Antibody Fv changes against a Sutterella thioredoxin family protein

The target is a thioredoxin family protein from Sutterella, possibly a single domain of it.

Target sequence (residues written without a prefix): MSDSRAILELTRRIASGSPVFLFFSGSWCGACRAMKPLFLSAAKNHSARAEFAVADIEEATYLAADCGVSSLPAIVFFKGGEDVDMLAGRFAAGELEAFITRMLA

Starting Fv (heavy chain H:, light chain L:, each numbered sequentially): VH: QVQLQESGPGLVKPSETLSLTCTVSGGSMTDAYLSWIRQPPGKGLEWIGYIYGDRFTNYNPSLRSRVTISVDTSKNQFSLKLSSVTAADTAVYYCARLVFGDDEKDKRFEIWGQGTMVTVSS VL: DIQMTQSPSSLSASVGDRVTITCQASQDISDDLNWYQQKPGKAPKLLIYDASTLQTGVPSRFSGSGSGTDFTFTISSLQPEDIATYYCQQSFVSPLTFGLGTKVDIK

Modelled complex:
Amino acid sequence: MSDSRAILELTRRIASGSPVFLFFSGSWCGACRAMKPLFLSAAKNHSARAEFAVADIEEATYLAADCGVSSLPAIVFFKGGEDVDMLAGRFAAGELEAFITRMLA
Amino acid sequence: QVQLQESGPGLVKPSETLSLTCTVSGGSMTDAYLSWIRQPPGKGLEWIGYIYGDRFTNYNPSLRSRVTISVDTSKNQFSLKLSSVTAADTAVYYCARLVFGDDEKDKRFEIWGQGTMVTVSS
Amino acid sequence: DIQMTQSPSSLSASVGDRVTITCQASQDISDDLNWYQQKPGKAPKLLIYDASTLQTGVPSRFSGSGSGTDFTFTISSLQPEDIATYYCQQSFVSPLTFGLGTKVDIK
Repeated sequence: MSDSRAILELTRRIASGSPVFLFFSGSWCGACRAMKPLFLSAAKNHSARAEFAVADIEEATYLAADCGVSSLPAIVFFKGGEDVDMLAGRFAAGELEAFITRMLA
Repeated sequence: QVQLQESGPGLVKPSETLSLTCTVSGGSMTDAYLSWIRQPPGKGLEWIGYIYGDRFTNYNPSLRSRVTISVDTSKNQFSLKLSSVTAADTAVYYCARLVFGDDEKDKRFEIWGQGTMVTVSS
Repeated sequence: DIQMTQSPSSLSASVGDRVTITCQASQDISDDLNWYQQKPGKAPKLLIYDASTLQTGVPSRFSGSGSGTDFTFTISSLQPEDIATYYCQQSFVSPLTFGLGTKVDIK
């Protein structure tokens, strides 16, 4: 089993060093469904400074596992080709904004 | 159509590792959320964790330090290992499967094995 | 963790009676609540998912309602084969958690 072609392409952009925020979701995750709109709203406000992407673990199984994602939802920030930090679990809009600001500082 | 069957020793000594296998027939293992759930005698149900795609795992925090769930696709099996067991781990252990899809409204434990009793006793 | 508080813990009713069981989540779980029936010595069987959707093959006398934190399971006309323990379970966030169960008996 391997990650989807779209995820492999994203992985190559991550490897190039571009800053990326990746929201890991899953098809049966109710909390992910509730949190995704918050992530997408923040993406609109910050898209000039980083790429924001959503990945379901059904398509990004290996990437999620390799980043140490062990619960959903989770947001991983990548820079310089490496995972830098993670916001795991449920979050409020303010927590998400603080995380983004800190990672891009 | 999809069927699940638990197997493994019914008796495990304290401090040892409980090891169970669930055999999956009639469907794919790698496109499914495969779970372990347990029920102590006369008590309620406790979710242990799941694995998706032979690598992505999510474990109950109460058990996380002692639990490993893994897949062997060549045998159509997934397994549970629970280390350092005590009498509190005595329970019927069930494997269960979710229907996988892009529709977030189809998430539930639809298919269960029959269960296997594991007793932790010296 | 989301605690699921189920009541009553047990009940006895006559054949044909309407039976109602409630389940309360410690926080908003939207409609991500399932109901299971478990007979002695058997695995749980899914009856209702997403609070109100009846699983294929389940008799129409079973129903569910609710959203957010308060949920209700109803058997409109209790039958002898409905003697079992019934569990609610939230699937909104891990760890996935179950209510403690409601044992239903016939008088």

Every structure and outcome here is computational, with each verdict resting on a score of the predicted interface rather than on an experiment.

Trial 1. H:Thr30Phe, in CDR-H1, is computed to be unfavorable. Threonine and phenylalanine both rest against Met1, so the ring finds no new partner. Meanwhile H:Tyr33 stops packing against Glu58 and H:Tyr52 leaves Thr61, which suggests that the added bulk disturbs its neighbors.

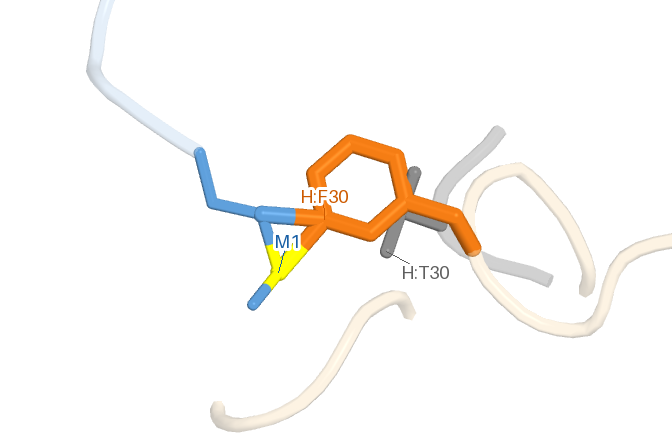
H:Thr30Phe beside Met1, with the old side chain in gray, the new one in orange and the target in blue. In every panel, a dashed line is a polar contact in that particular model; some don't hold up in repeat predictions, and the text doesn't count them.

Trial 2. H:Thr30Ser with H:Tyr52Phe gives a large predicted loss, and the complex is no longer modelled reliably. In the parent sequence, H:Thr30 touches Met1, while H:Tyr52 of CDR-H2 lies against Ile57, Glu58 and Thr61. One change removes a methyl and the other a hydroxyl, and this trial cannot separate their effects.

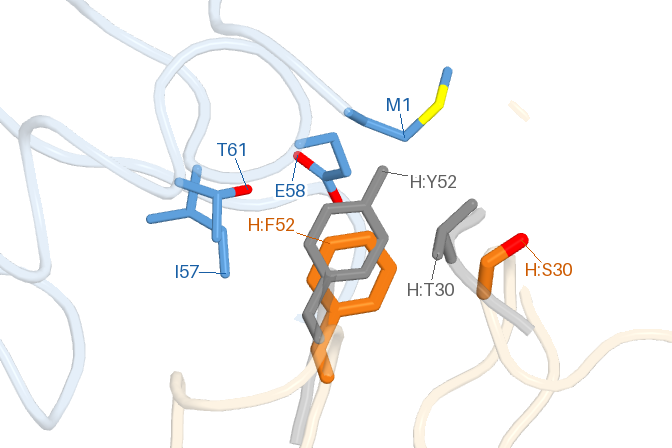
H:Thr30Ser and H:Tyr52Phe with Met1, Ile57, Glu58 and Thr61.

Trial 3. With H:Thr57Gln in CDR-H2, the modelled interaction gets much weaker. The threonine only grazes Val69 and Ser70, yet the longer glutamine leaves the Fv without a dependable placement. Such light contact does not explain so large an effect.

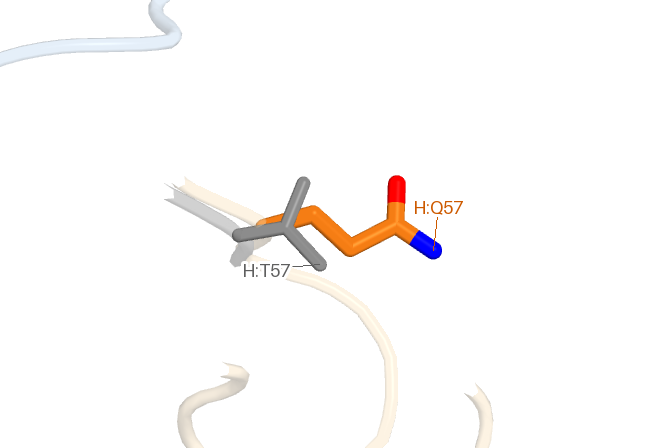
H:Thr57Gln, with no target residue near enough to be drawn.

Trial 4. H:Tyr50Met plus H:Tyr59Leu, both in CDR-H2, is inferior by the score. Methionine keeps the tyrosine's contact with Trp28. Position 59 goes from brushing Ser70 to a backbone-to-backbone hydrogen bond with it, and H:Glu104 gains a backbone hydrogen bond to Arg33. However, H:Tyr33 and H:Tyr52 both lose Ile57. The lost hydrophobic packing may outweigh the new bonds, though neither change can be singled out.

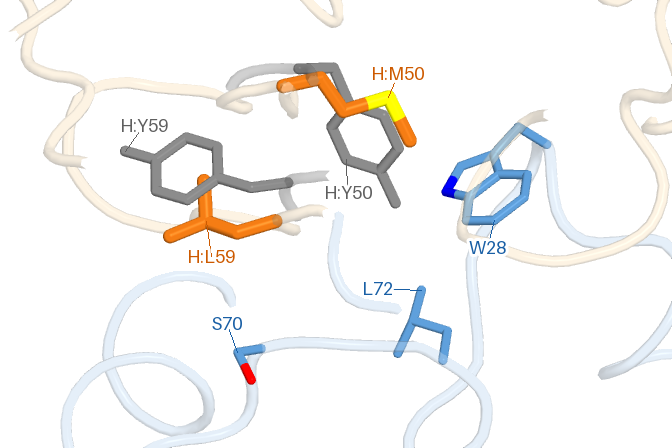
H:Tyr50Met and H:Tyr59Leu with Trp28, Ser70 and Leu72.

Trial 5. H:Thr57Ser is computed to be strongly unfavorable, and the model settles on no clear binding mode. Serine keeps the hydroxyl and lacks only the methyl, at a position that hardly reaches Val69 and Ser70. Since both a larger and a smaller polar residue lose here, the branched shape of threonine may help to hold CDR-H2 in place.

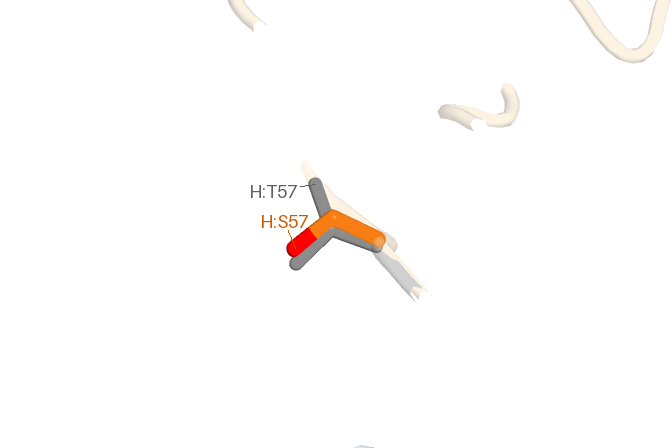
H:Thr57Ser, shown without target residues because none lies close enough.

Trial 6. H:Glu104Pro, in CDR-H3, brings a large predicted loss. The glutamate lies against Ser27 and Arg33 and forms a salt bridge with the arginine, whereas the proline variant cannot be positioned with confidence. Proline removes the charge and also restricts the loop backbone, and either could be responsible.

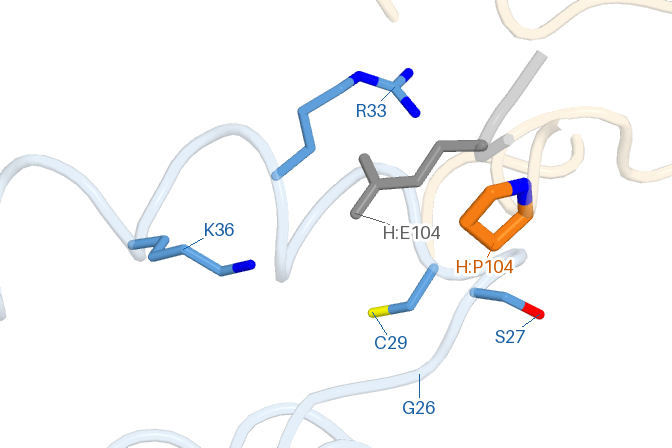
H:Glu104Pro, overlaid on the parent's pose, with Gly26, Ser27, Cys29, Arg33 and Lys36.

Trial 7. H:Thr30Ile with H:Tyr33Leu, both in CDR-H1, is superior by the score. Isoleucine keeps the contact with Met1 and offers it a wholly nonpolar surface. H:Tyr33 packs against Trp28, Ile57 and Glu58 and hydrogen bonds to Glu58, while leucine touches only Trp28. H:Tyr52 now reaches Trp28 too but leaves Thr61, and H:Lys107 loses its packing and backbone hydrogen bond with Trp28. A better fit around the tryptophan may offset these losses, although the pair alone does not show which change helps. Both are carried into the new parent sequence.

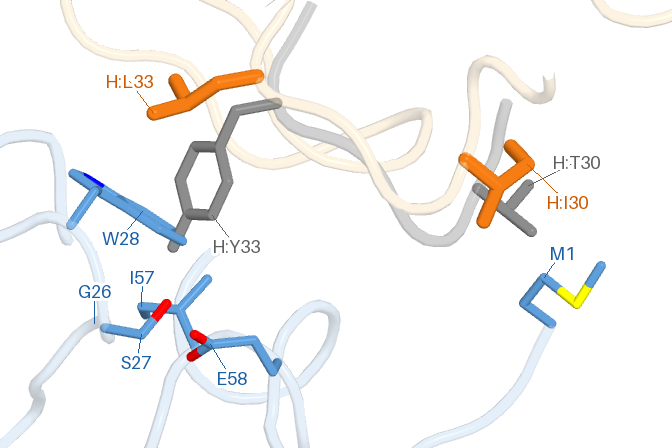
H:Thr30Ile and H:Tyr33Leu with Met1, Gly26, Ser27, Trp28, Ile57 and Glu58.

Trial 8. H:Leu33Tyr combined with H:Tyr52Phe makes the modelled interaction far weaker, with no trustworthy arrangement of the complex. In the parent sequence both residues meet Trp28, and H:Tyr52 also covers Ile57 and Glu58. This is another large loss involving H:Tyr52Phe, but it again comes with a second change.

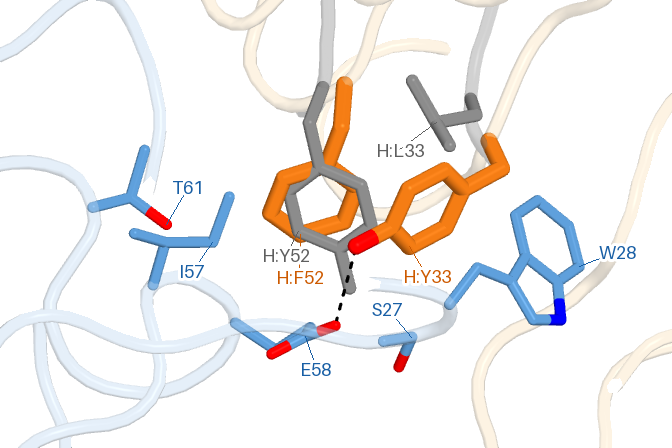
H:Leu33Tyr and H:Tyr52Phe with Ser27, Trp28, Ile57, Glu58 and Thr61.

Trial 9. H:Leu33Tyr alone is computed to be unfavorable. Where leucine touches just Trp28, tyrosine packs against Trp28, Ile57 and Glu58 and hydrogen bonds to Trp28 and Glu58, but H:Tyr52 loses the tryptophan. This isolates a preference for leucine, perhaps because it leaves room for H:Tyr52. The variant differs from that of trial 8 only in keeping H:Tyr52, and it retains a defined pose. The hydroxyl at position 52 therefore seems to matter, though it shows no hydrogen bond to the target.

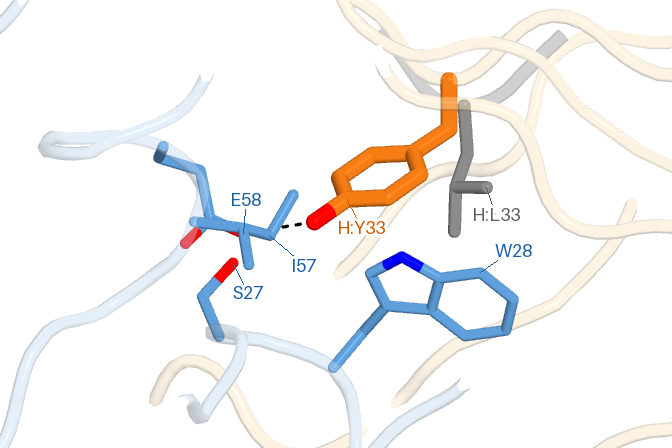
H:Leu33Tyr with Ser27, Trp28, Ile57 and Glu58.

Trial 10. L:Val93Ile, in CDR-L3, gives a large predicted gain. Valine here touches only Ala31, at the start of a target helix. Isoleucine keeps that contact and extends to the loop residues Gly89 and Arg90, while L:Asp28 of CDR-L1 gains a backbone hydrogen bond to Arg90. The extra carbon probably fills space between helix and loop while preserving the branched, nonpolar shape. L:Ile93 joins the parent sequence.

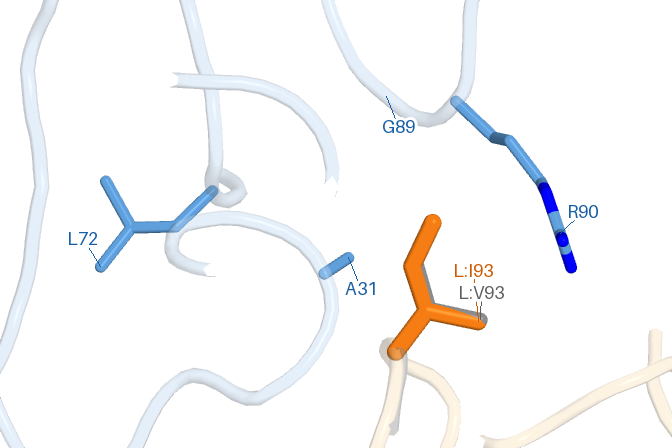
L:Val93Ile with Ala31, Leu72, Gly89 and Arg90.

Trial 11. H:Asp54Glu, in CDR-H2, is far inferior by the score. Aspartate hydrogen bonds to Tyr62 on a target helix, and with glutamate the placement of the Fv becomes uncertain. The charge is unchanged, so the longer side chain may misplace the carboxylate or upset the turn of the loop.

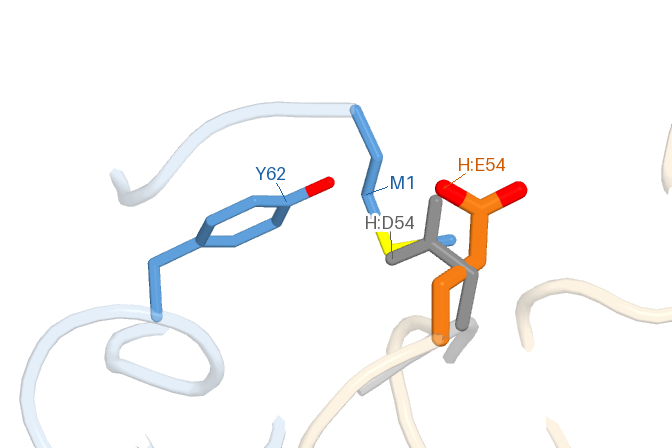
H:Asp54Glu, superimposed on the parent's pose, with Met1 and Tyr62.

Trial 12. H:Phe100Trp in CDR-H3 together with L:Ser94Arg in CDR-L3 is computed to be strongly unfavorable, and no reliable complex emerges. The phenylalanine sits against Ser27 and Trp28, and the serine only skims Ser71. Both replacements are larger and one adds a charge, so crowding is plausible, but it cannot be assigned to either site.

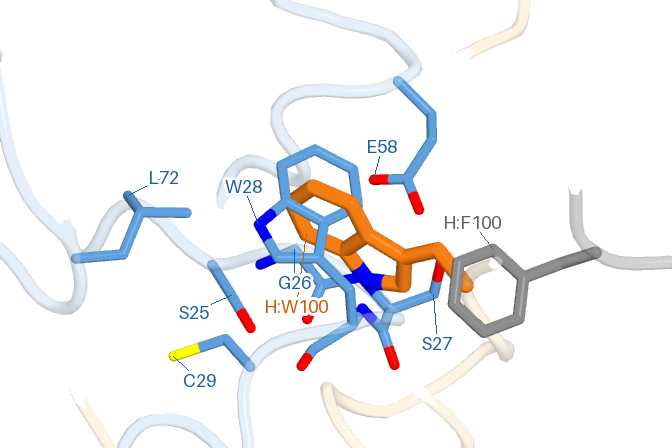
H:Phe100Trp, laid onto the parent's pose, with Ser25, Gly26, Ser27, Trp28, Cys29, Glu58 and Leu72.

Trial 13. H:Tyr59His with L:Ile93Arg produces a large predicted loss and an ill-defined binding mode. H:Tyr59 has only marginal contact with Ser70, whereas L:Ile93 fits against Ala31, Gly89 and Arg90. Arginine would bring a long, positive side chain next to the target's Arg90. That is a plausible cause, though the histidine may also contribute.

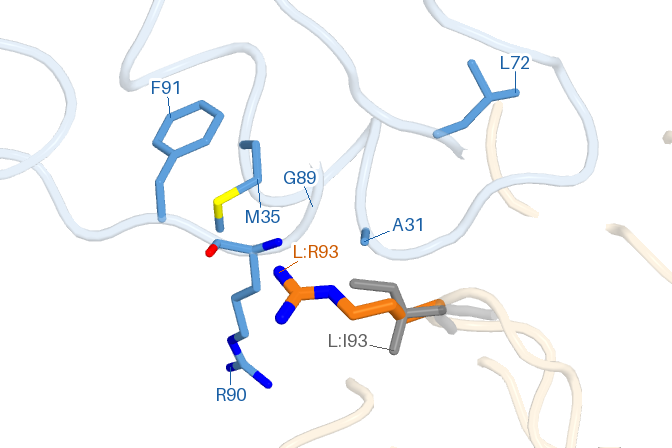
L:Ile93Arg, placed on the parent's pose, with Ala31, Met35, Leu72, Gly89, Arg90 and Phe91.

Trial 14. With H:Arg55Phe and H:Asn58Gln, both in CDR-H2, the modelled interaction weakens sharply and the pose becomes unreliable. The arginine lies along Tyr62 and Ala65 and forms a salt bridge with Asp66, which phenylalanine cannot make. The asparagine sits against Ser70 and Ser71, where glutamine may be too long. Their separate costs are unknown.

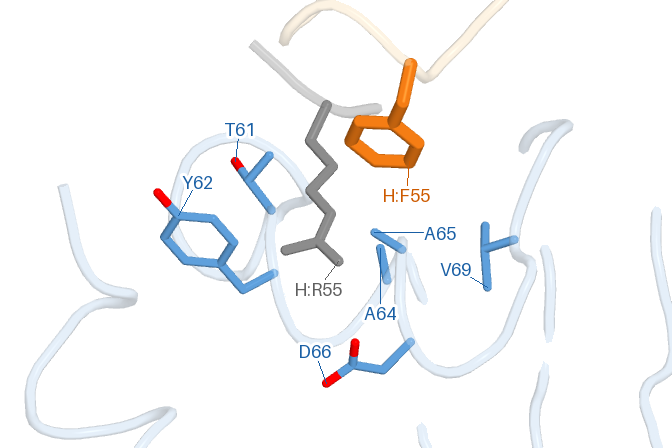
H:Arg55Phe with Thr61, Tyr62, Ala64, Ala65, Asp66 and Val69.

Trial 15. H:Tyr50Phe plus H:Asp54Val is much inferior by the score. In the parent sequence H:Tyr50 both packs against and hydrogen bonds to Trp28, and phenylalanine keeps only the packing. Valine gives up the aspartate's hydrogen bond to Tyr62 and makes no consistent target contact. H:Phe56 also loses Ala64, and H:Asn58 loses Ser70. Removing both polar anchors together appears to loosen CDR-H2.

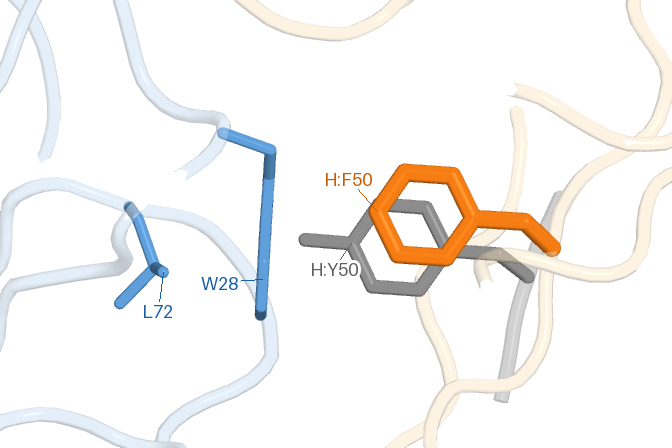
H:Tyr50Phe with Trp28 and Leu72.

Trial 16. A large predicted loss follows L:Phe92Val in CDR-L3. The phenylalanine covers Gly30, Ala31, Ala34 and Arg90, and its backbone hydrogen bonds to the backbone of Gly30 and Ala31. With valine, the model finds no convincing placement. The small residues at this helix start probably offer a flat surface that a ring can span and valine cannot.

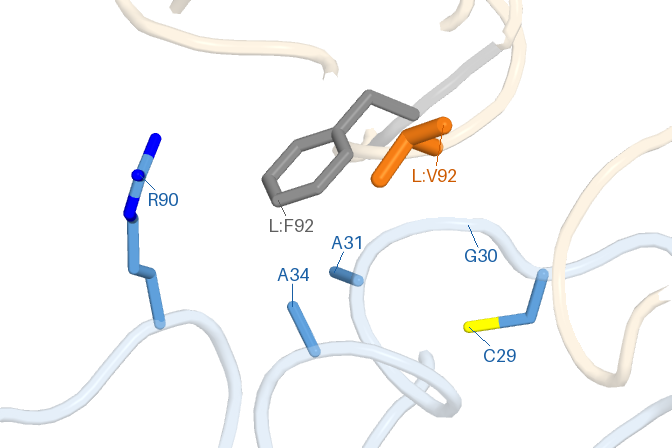
L:Phe92Val, overlaid on the parent's pose, with Cys29, Gly30, Ala31, Ala34 and Arg90.

Trial 17. H:Phe100Ser is computed to be about neutral. The ring's packing against Ser27 and Trp28 gives way to a hydrogen bond with Ser27, which may compensate for it. The parent sequence keeps H:Phe100.

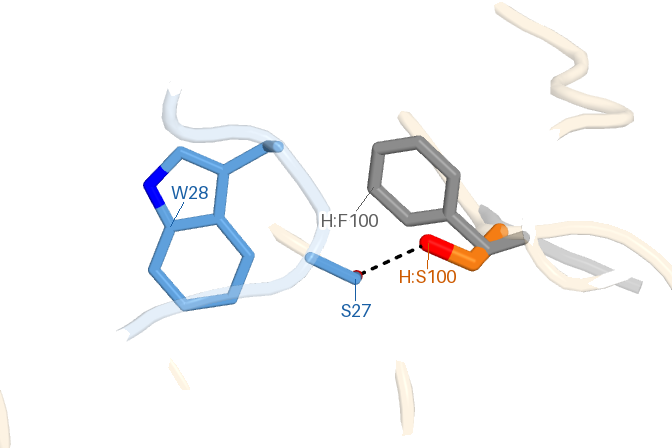
H:Phe100Ser with Ser27 and Trp28.

The best design overall comes from trial 10 and carries H:Thr30Ile, H:Tyr33Leu and L:Val93Ile. It is far superior to the start by the score, and its interface is predicted with confidence.

Final Fv sequence: VH: QVQLQESGPGLVKPSETLSLTCTVSGGSMIDALLSWIRQPPGKGLEWIGYIYGDRFTNYNPSLRSRVTISVDTSKNQFSLKLSSVTAADTAVYYCARLVFGDDEKDKRFEIWGQGTMVTVSS VL: DIQMTQSPSSLSASVGDRVTITCQASQDISDDLNWYQQKPGKAPKLLIYDASTLQTGVPSRFSGSGSGTDFTFTISSLQPEDIATYYCQQSFISPLTFGLGTKVDIK

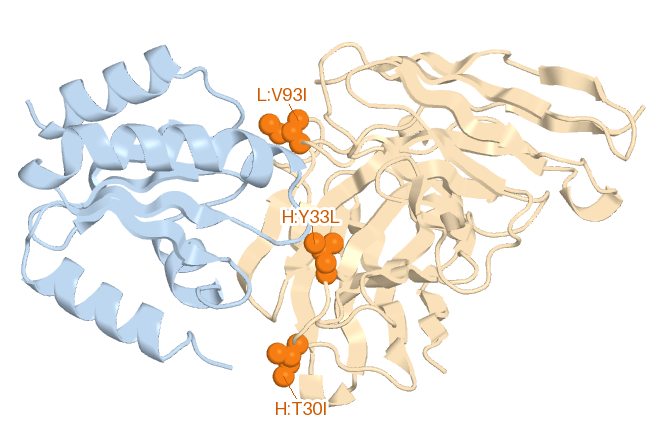
The whole final complex, with the target in pale blue, the binder in pale orange and the side chains that differ from the start as orange spheres.

The predictions favor a binder that surrounds Trp28 with well-fitted side chains: leucine rather than tyrosine at H:33, beside H:Tyr50 and H:Tyr52 with their hydroxyls intact. H:100 accepts either phenylalanine or serine. H:Ile30 meets Met1, though its own benefit is not isolated. On the light chain, the predictions favor a ring at L:92 over the helix start and isoleucine at L:93 reaching Gly89 and Arg90, the clearest single gain. L:Gln27 and L:Asp28 hydrogen bond to Arg90, and L:Asp32 pairs with Arg33.

Across the surface from Ile57 to Leu72, the predictions favor keeping CDR-H2 as it is: the short carboxylate of H:Asp54 for Tyr62, the positive H:Arg55 for Asp66, and H:Asn58 against Ser70 and Ser71, the last two changed only as a pair. The untested H:Phe56 supplies a ring for Ile57, Ala64, Val69 and Leu72, and H:Thr57 matters despite its slight contact. Changes to avoid are a bulky ring at H:30, proline at H:104, a longer acid at H:54, valine at L:92 and probably a positive charge beside Arg90. Around Trp28, close fit appears to count for more than added hydrogen bonds.